# Tuning a minibinder against a DUF427 protein

Our target was the DUF427 domain-containing protein from Rhodospirillales.

Target sequence: MPTAIWKKAILAESKIIAHVEGNAYFPLKTVNSKFVRANPSLHKTFCHWKGFASYFDVIVGKDINIGAAWEYKKPYKEAYIIKNHIAFWNGVEIIDAPSGRGLVEGTPSEKFCKSGWESLCWLIRHSENDTLDHNDLLEHTGLTKDQFDEAWNIPDVARYAKRYRWRIQSRTPLLLKRCKGKPINPR

Starting binder: SAALDAFIDAIMEFMDPDDVYEMSADEFVSKLKSHLSSAGFTESAPMSVRRVGGDSLASLIYTLRLQDEDGNRFRVEMGFDSDDKSVRIRVSQQ

Predicted structure:
């Protein structure tokens, strides 16, 4: 069962979590409020497609991990899956989840719609390729050309691709190329 | 705080996902400042810009200082990297 641990304290534990961008998001109701406290004096940080993150401190006895958890209280529509959920970083250990993938079965939306947009976003996030052309995008997503063209016309796709260091090298024919440098790791 | 929540809501209205990545940093900041002014948040001090990092990894940091009609003060930091069009935004109440 997915469990968040710091200094041997269980911060949250849930069979059902949301996976977003390699982070395990626990339902807020599963959080042990003894160890996790909102810190409104910390900066709020912006994610282009999730909204503003609010931060929590993790406190175990004398030990304080400042800003070690975050929540999107008013997420944009595309991130509603993480509404009322909390994620952890900065030395908080997540156990019983695949390392580097952060996902376990039983996401709140196991029926998560296989929309063209969601399939395309998944490919953009997880592809190991340095380039993606139109045919690559169709083959990897299983979308028809019309479904792809509909999904690509959604402004969020271009923004989402940019977040994972993809740029549009050409529009006709469509070619994405991975930028040099590290991917932006969203919180 | 209710004041900070209202300020964040105003920023999120501006950040509705269309086309912010197709403009310059100066244009983005100018449009955001104009939007916030229309929402009742006016500059309380001059905007500052600083460059951080080396030649190939330079970032521009814009800092806005704003206030609402009640005198609540807010700080917005916007980071623009030289190698992409993404913006990092940090917001706090002073």
């Amino acid at each position: 069962m997915p469990t968040a641990i710091w200094k041997k304290a269980i911060l949250a534990e849930s069979k059902i979590i949301a996976h977003v961008e390699g982070n395990a998001y626990f339902p807020l109701k599963t959080v042990n409020s003894k160890f996790v406290r909102a810190n409104p004096s910390l900066h709020k940080t912006f994610c282009h497609w999730k909204g503003f993150a609010s931060y929590f401190d993790v406190i175990v006895g004398k030990d304080i991990n400042i800003g070690a958890a975050w929540e999107y209280k008013k997420p944009y529509k595309e991130a509603y899956i993480i509404k009322n959920h909390i994620a952890f970083w900065n030395g908080v250990e997540i156990i019983d989840a695949p390392s580097g993938r952060g996902l376990v079965e039983g996401t709140p939306s196991e029926k998560f719609c296989k929309s063209g947009w969601e399939s395309l976003c998944w490919l953009i996030r997880h592809s190991e390729n340095d380039t993606l052309d139109h045919n690559d995008l169709l083959e990897h997503t299983g979308l028809t050309k019309d479904q792809f063209d509909e999904a690509w016309n959604i402004p969020d796709v271009a923004r989402y691709a940019k977040r994972y260091r993809w740029r549009i090298q050409s529009r006709t024919p469509l070619l994405l190329k991975r930028c040099k440098g590290k991917p932006i790791n969203p919180r | 705080s209710a004041a900070l929540d209202a300020f964040i809501d105003a920023i999120m209205e501006f950040m509705d996902p269309d086309d912010v990545y197709e403009m310059s940093a100066d244009e983005f900041v100018s449009k955001l400042k104009s939007h916030l002014s229309s929402a009742g948040f006016t500059e309380s001090a001059p905007m500052s810009v600083r460059r951080v990092g080396g030649d190939s990894l330079a970032s521009l940091i814009y800092t806005l200082r704003l206030q609402d009609e009640d005198g609540n003060r807010f700080r917005v930091e916007m980071g623009f990297d030289s190698d992409d069009k993404s913006v990092r935004i940090r917001v706090s109440q002073q």

Every structure here was modeled, and every verdict on binding was a prediction drawn from scoring that model, with nothing measured.

## The fourth strand and its surroundings

We begin with two swaps in the binder, D84Y and S92H. Asp84 sat in a loop with no lasting hold on the target, while Ser92, on the fourth strand, rested against target His43. The score was essentially unchanged, so the starting sequence remained our working design. In a shifted pose, His92 still met target His43 and added a hydrogen bond to the backbone of target Ser41, to no evident benefit. Tyr84 found no steady partner.

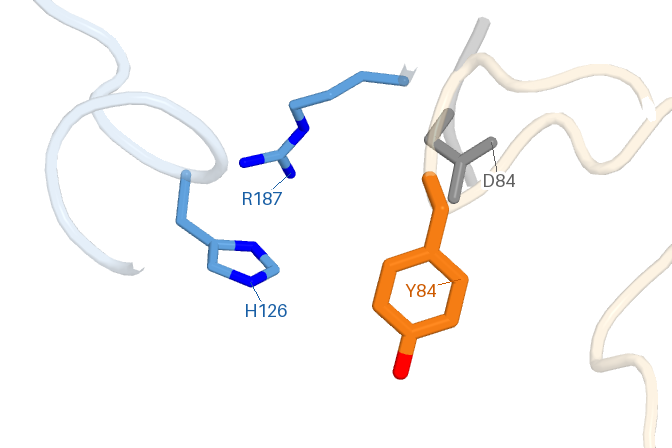
D84Y with target His126 and Arg187, the old binder overlaid on the new pose; old side chains are gray, new ones orange and target residues blue. Throughout, dashed lines are the polar contacts of just the one model drawn; the text counts only contacts that most of the models share.

Trial 2 paired Y21P, at a second-helix position with no steady contact, with S92T, beside target His43. The pair was predicted to be tolerated, without gain, and was left behind. Pro21 stayed unengaged, and Thr92 only grazed target Ser41 and His43. The binder shifted, giving its Asp18 a salt bridge to target Arg159 and a backbone hydrogen bond to target Lys162, which perhaps offset the looser strand contact.

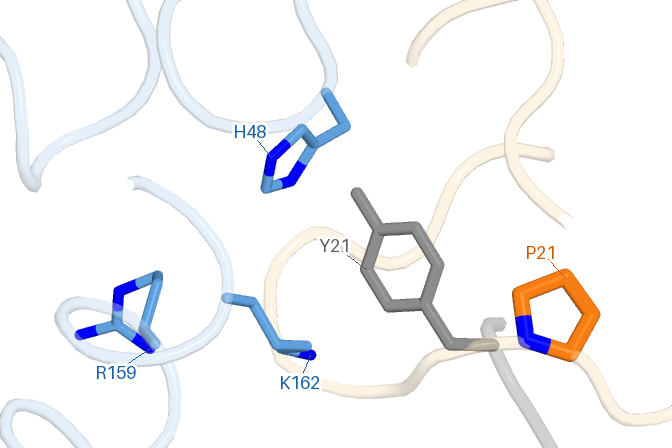
Y21P with target His48, Arg159 and Lys162.

Next came M15E and D84E. Binder Met15, on the first helix, had packed against target Phe46, whereas Asp84 had no regular partner. This variant was far less likely to bind, by the model, which could not place it reliably. Putting a charge against an aromatic ring may have been costly, though the swaps were not separated.

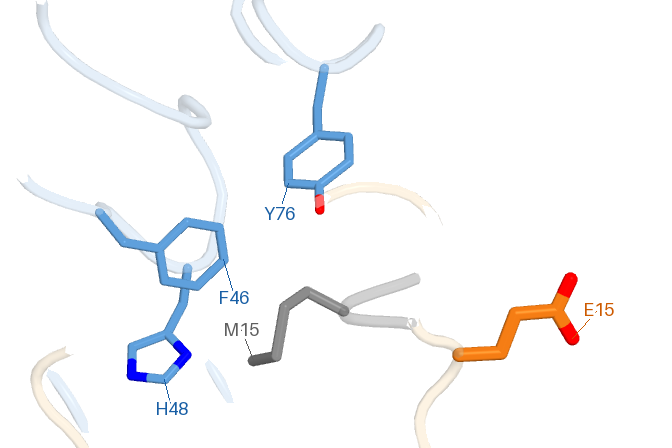
M15E overlaid on the earlier pose, with target Phe46, His48 and Tyr76.

In trial 4, Y21R and D84L replaced two binder residues that had no consistent contact with the target. The result was inferior by the score. No dependable pose emerged, and the old contacts did not explain the loss.

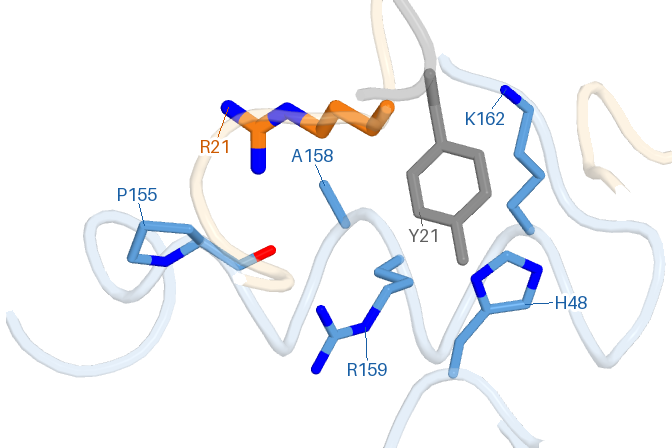
Y21R overlaid on the earlier pose, with target His48, Arg159 and Lys162.

Trial 5 combined D84Y, at the unengaged loop position, with I89W. Binder Ile89 had formed a backbone-to-backbone hydrogen bond with target Phe46 and packed against both Phe46 and Phe52. Predicted binding stayed about level, and the working design stood. Trp89 kept only the packing on target Phe46. In the shifted pose, binder Pro17 and Val20 reached target Arg163, which may have compensated.

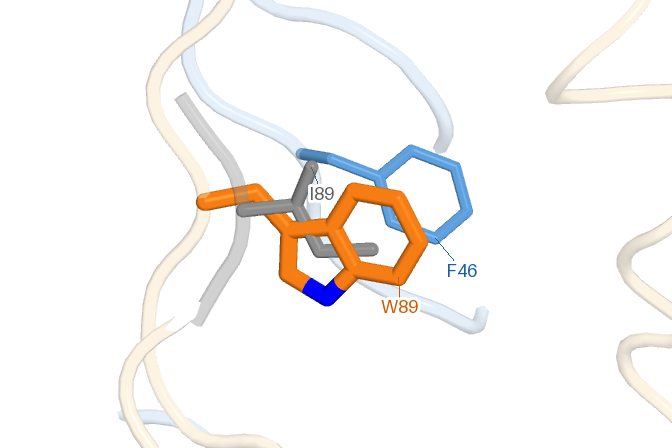
I89W with target Phe46, the old binder overlaid on the new pose.

Trial 6 brought D16Q and R90Y. Binder Asp16, on the first helix, had just brushed target Tyr76; Arg90, on the strand, had leaned on target His43 and hydrogen-bonded to it. Together the swaps were predicted to improve binding greatly, and both entered the working design. The pose moved: Gln16 packed against target Tyr76, Tyr90 lay across target His43 and Thr45, and binder Ser92 loosened from His43. Glutamine's longer reach and tyrosine's flat ring could each have improved the fit, so the credit stayed with the pair.

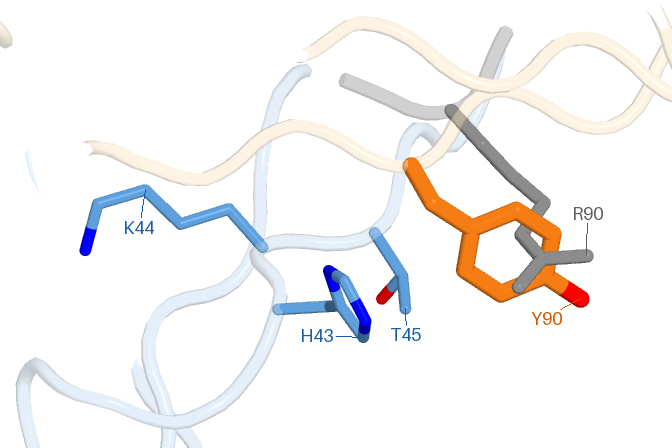
R90Y with target His43, Lys44 and Thr45.

## Around the target's aromatic patch

From this new working design, trial 7 made M12I and I89L. Binder Met12 had nestled against target Gly51, Phe52 and Tyr76, with a backbone hydrogen bond to Tyr76, and Ile89 had spanned target Phe46 and Phe52. The variant was predicted to bind much more weakly. It had no convincing pose, although both replacements were hydrophobic. Shape probably mattered here, since one swap added a branch and the other moved one.

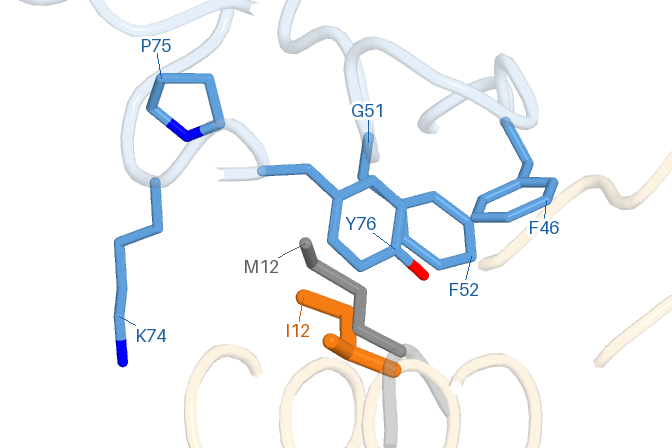
M12I overlaid on the earlier pose, with target Gly51, Phe52 and Tyr76.

Y21L and V91E followed. By now binder Tyr21 rested on target His48, while Val91 paired its backbone with target Lys44 and touched target Phe52. The pair proved far inferior by the score, and its placement was uncertain. A carboxylate beside that phenylalanine would plausibly shed water without finding a partner, though losing the tyrosine ring may also have contributed.

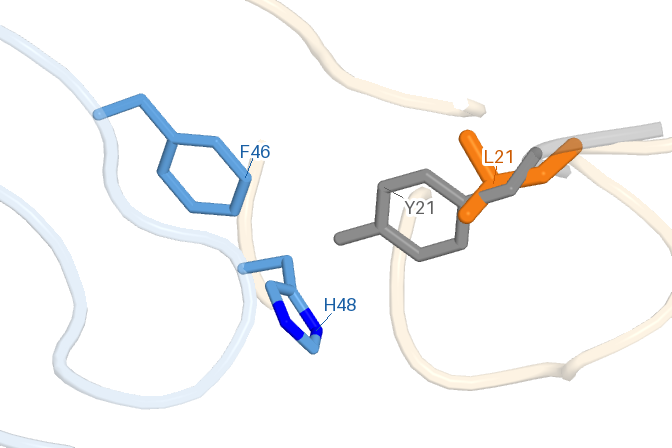
Y21L overlaid on the earlier pose, with target Phe46 and His48.

Trial 9 tested I8R with Y21H. Binder Ile8, on the first helix, had lain against target Lys44 and Phe52, and Tyr21 against target His48. These swaps were predicted to be severely damaging. The model settled on no reliable arrangement. One possible reason was that arginine brought a positive charge to a nonpolar contact, right beside a target lysine.

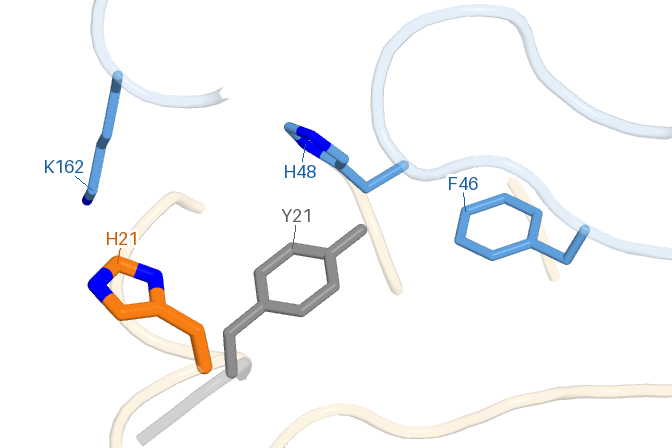
Y21H overlaid on the earlier pose, with target Phe46, His48 and Lys162.

Trial 10 joined M12F to S92T. The methionine had fitted among target Gly51, Phe52 and Tyr76, while the serine only skimmed target His43. By the model, binding became far less likely, with no trustworthy pose. S92T had been tolerated in an earlier pairing, so suspicion fell on binder Phe12. Like isoleucine, a rigid ring may have been unable to follow the space that flexible methionine filled.

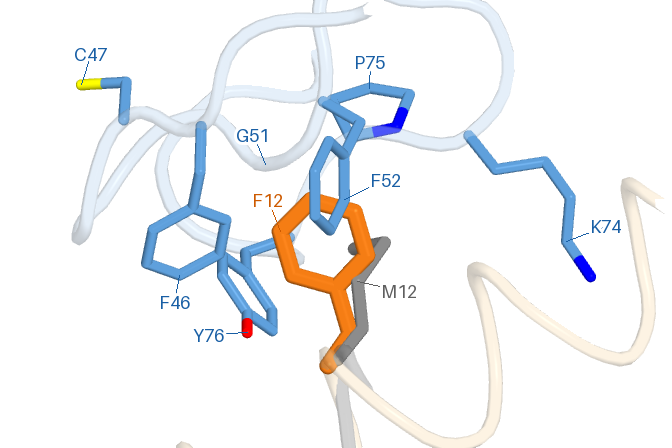
M12F overlaid on the earlier pose, with target Gly51, Phe52 and Tyr76.

Then came M15F and Y21D, replacing binder residues that had packed against target Phe46 and His48, respectively. The combination was predicted to impair binding sharply. Without a dependable structure, the cause stayed open: phenylalanine might have crowded its neighbor, aspartate might have given up useful packing, or both.

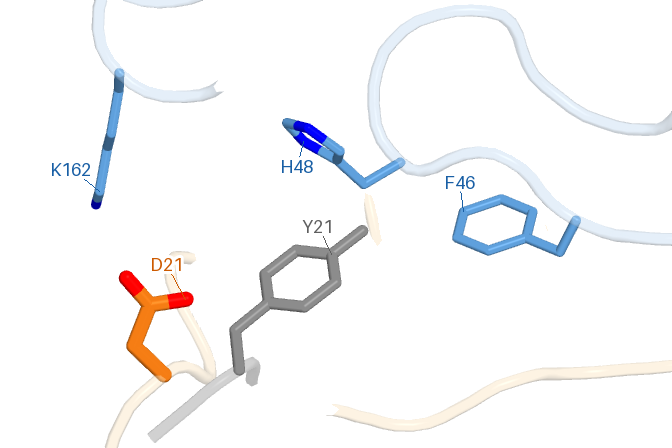
Y21D overlaid on the earlier pose, with target Phe46, His48 and Lys162.

## The loops, the second helix and the target's basic residues

Trial 12 turned to the loop before the binder's fourth strand, with K85F and S86I. Neither old residue had held a steady contact. The pair was predicted to be advantageous and was carried into the working design. In an adjusted pose, Phe85 packed against target Arg165, Arg167 and Cys179, while Ile86 just reached target His48. Elsewhere, binder Tyr21 gained a hydrogen bond to target His48, Leu57 met target Lys182, and Asp81 formed a salt bridge with target Arg165. Trading a positive charge for a ring plausibly suited this arginine-rich surface, though neither swap was tested alone.

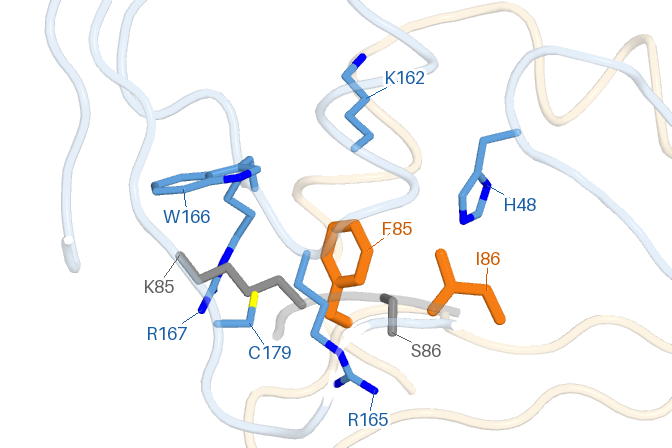
K85F and S86I with target His48, Arg165, Arg167 and Cys179, the old binder overlaid on the new pose.

Trial 13 introduced I11N and D18N. Binder Ile11 had packed against target Phe52, and Asp18 had made salt bridges to target Lys162 and Arg171. Predicted binding was much weaker, and the binder could not be positioned with confidence. The swaps removed a hydrophobic side chain and a complementary charge at once, and either loss could have mattered.

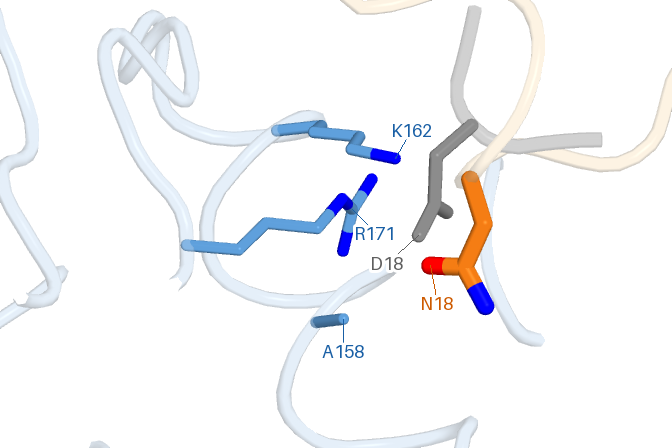
D18N overlaid on the earlier pose, with target Ala158, Lys162 and Arg171.

Y21R returned in trial 14, alongside D83Y. Binder Tyr21 had hydrogen-bonded to target His48 and packed against it and Lys162; Asp83, in the loop, had rested on target Lys180 and hydrogen-bonded to its backbone. The model judged this variant less likely to bind. Arg21 still touched target His48 but pressed close to the like charge of target Arg163, and Tyr83 lay on target Gly181. As the pose shifted, binder Asp18 gained a salt bridge to target Arg159, but Leu57 left target Lys182 and Phe85 left target Cys179. Repulsion and loosened loops were both plausible causes.

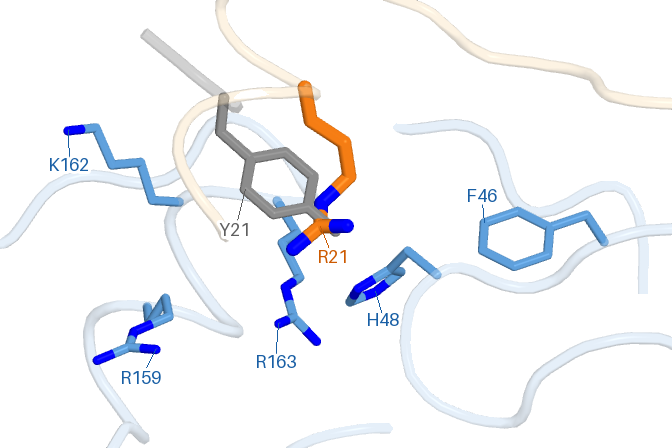
Y21R with target His48, Lys162 and Arg163.

Trial 15 tried D18S and F85Y. The aspartate had bridged target Lys162 and Arg171, and the phenylalanine had lain against target Arg165, Arg167 and Cys179. The score hardly moved, and neither swap was kept. Ser18 only brushed target Arg159, while Tyr85 packed against target Lys162 and hydrogen-bonded to its backbone. Either the salt bridges were dispensable, it seemed, or the new contact made up for them.

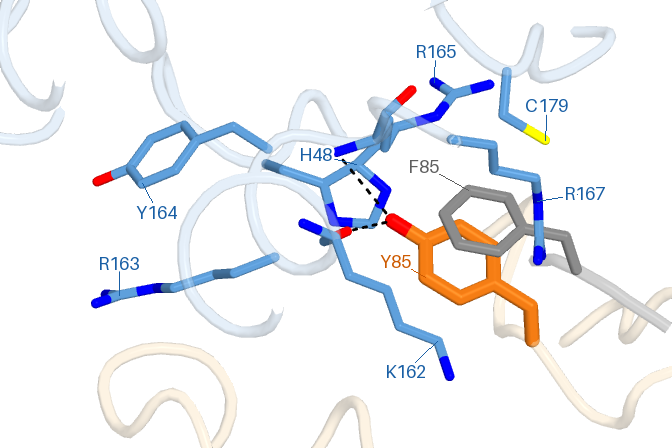
F85Y with target Lys162, Arg165, Arg167 and Cys179.

In trial 16, Y21H and Y90T replaced two binder tyrosines, the first lying on target His48 and Lys162, the second on target His43 and Thr45. This was predicted to impair binding. His21 retained only target Lys162, and Thr90 only target Thr45. Each smaller side chain had lost a target histidine, suggesting that the reach of a large ring helped at one or both sites.

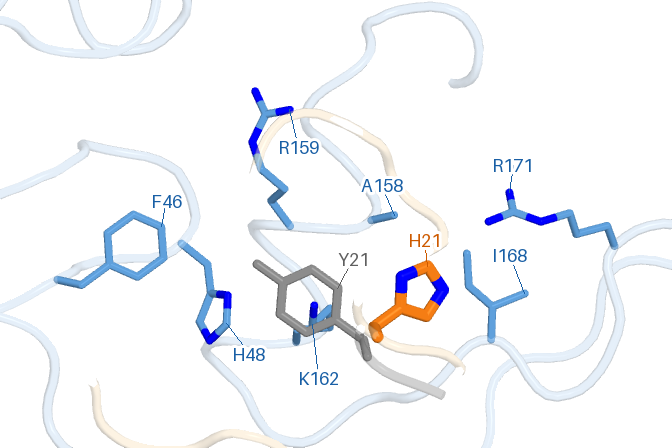
Y21H with target His48 and Lys162.

Trial 17 revisited I11N, now with L57V. Binder Ile11 had touched target Phe52, and Leu57, in a loop, had touched target Lys182 and Ile184. By the score, the variant was greatly inferior, and no reliable pose was found. Both trials containing I11N had ended this way, which suggested, without isolating it, a need for hydrophobicity at position 11.

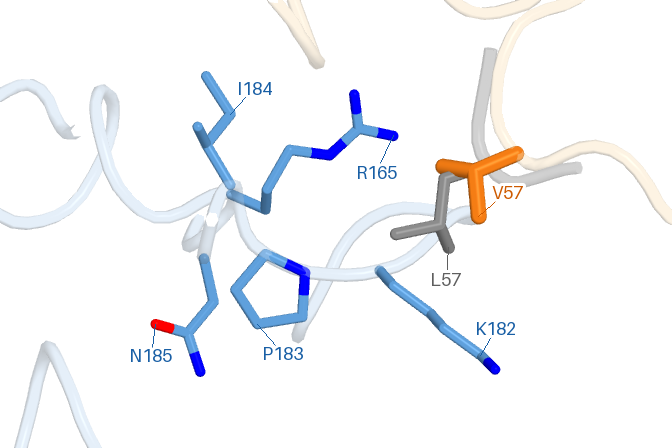
L57V with target Lys182, Pro183 and Ile184.

Trial 18 changed neighbors on the second helix, Y21F and E22L. Binder Tyr21 had packed against target His48 and Lys162, hydrogen-bonding to the histidine, while Glu22 had no steady partner. The swaps were predicted to be tolerated but brought no advance, so the working design stayed. Phe21 packed against target His48 and Ile184, and Leu22 against target Arg167. Binder Ile86 replaced Val87 on target Ile184, and Asp81 lost its salt bridge to target Arg165. Gains and losses may simply have balanced.

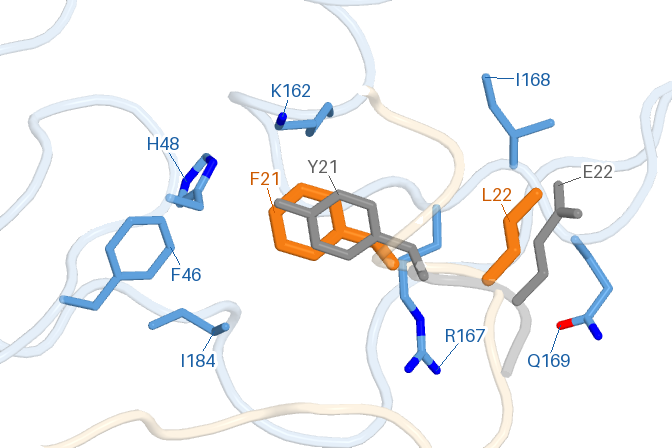
Y21F and E22L with target His48, Arg167 and Ile184.

## The whole interface

The best design was therefore the one from trial 12, carrying D16Q, R90Y, K85F and S86I. It had a confidently modeled interface and was predicted to bind much more tightly than the starting binder.

Final binder: SAALDAFIDAIMEFMQPDDVYEMSADEFVSKLKSHLSSAGFTESAPMSVRRVGGDSLASLIYTLRLQDEDGNRFRVEMGFDSDDFIVRIYVSQQ

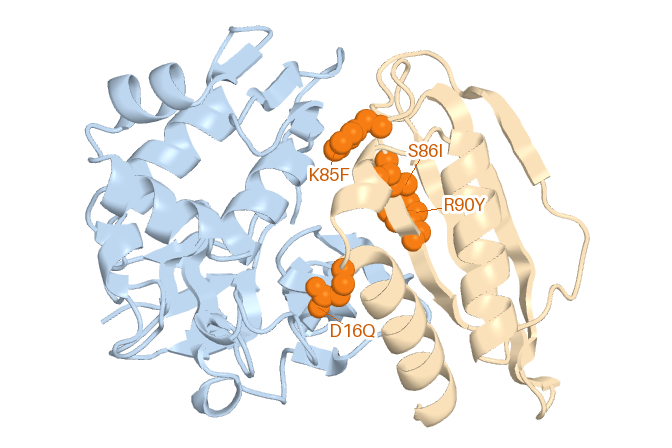
The final complex, with the target pale blue, the binder pale orange and the side chains changed from the start as orange spheres.

So what did this target want? The predictions favored a closely fitted hydrophobic core, with binder Ile8, Ile11, Met12, Met15, Ile89 and Val91 covering target Phe46, Phe52 and Tyr76, and the fourth strand pairing its backbone with target Lys44 and Phe46. Beside that core, they favored glutamine at binder position 16 together with tyrosine at 90.

Toward the target's basic surface, they favored an aromatic ring at binder position 85, introduced with isoleucine at 86, and a tyrosine or phenylalanine at 21 against target His48. Binder Leu57 added packing, and Asp18, Asp81 and Asp83 supplied polar contacts, although some salt bridges were lost in tolerated variants.

Above all, the predictions argued against charged or polar swaps in the core, and against branched or aromatic replacements for its methionines. Variants with arginine at binder position 21 also fared poorly. Because every swap came with a partner, each of these single-position preferences remained an inference.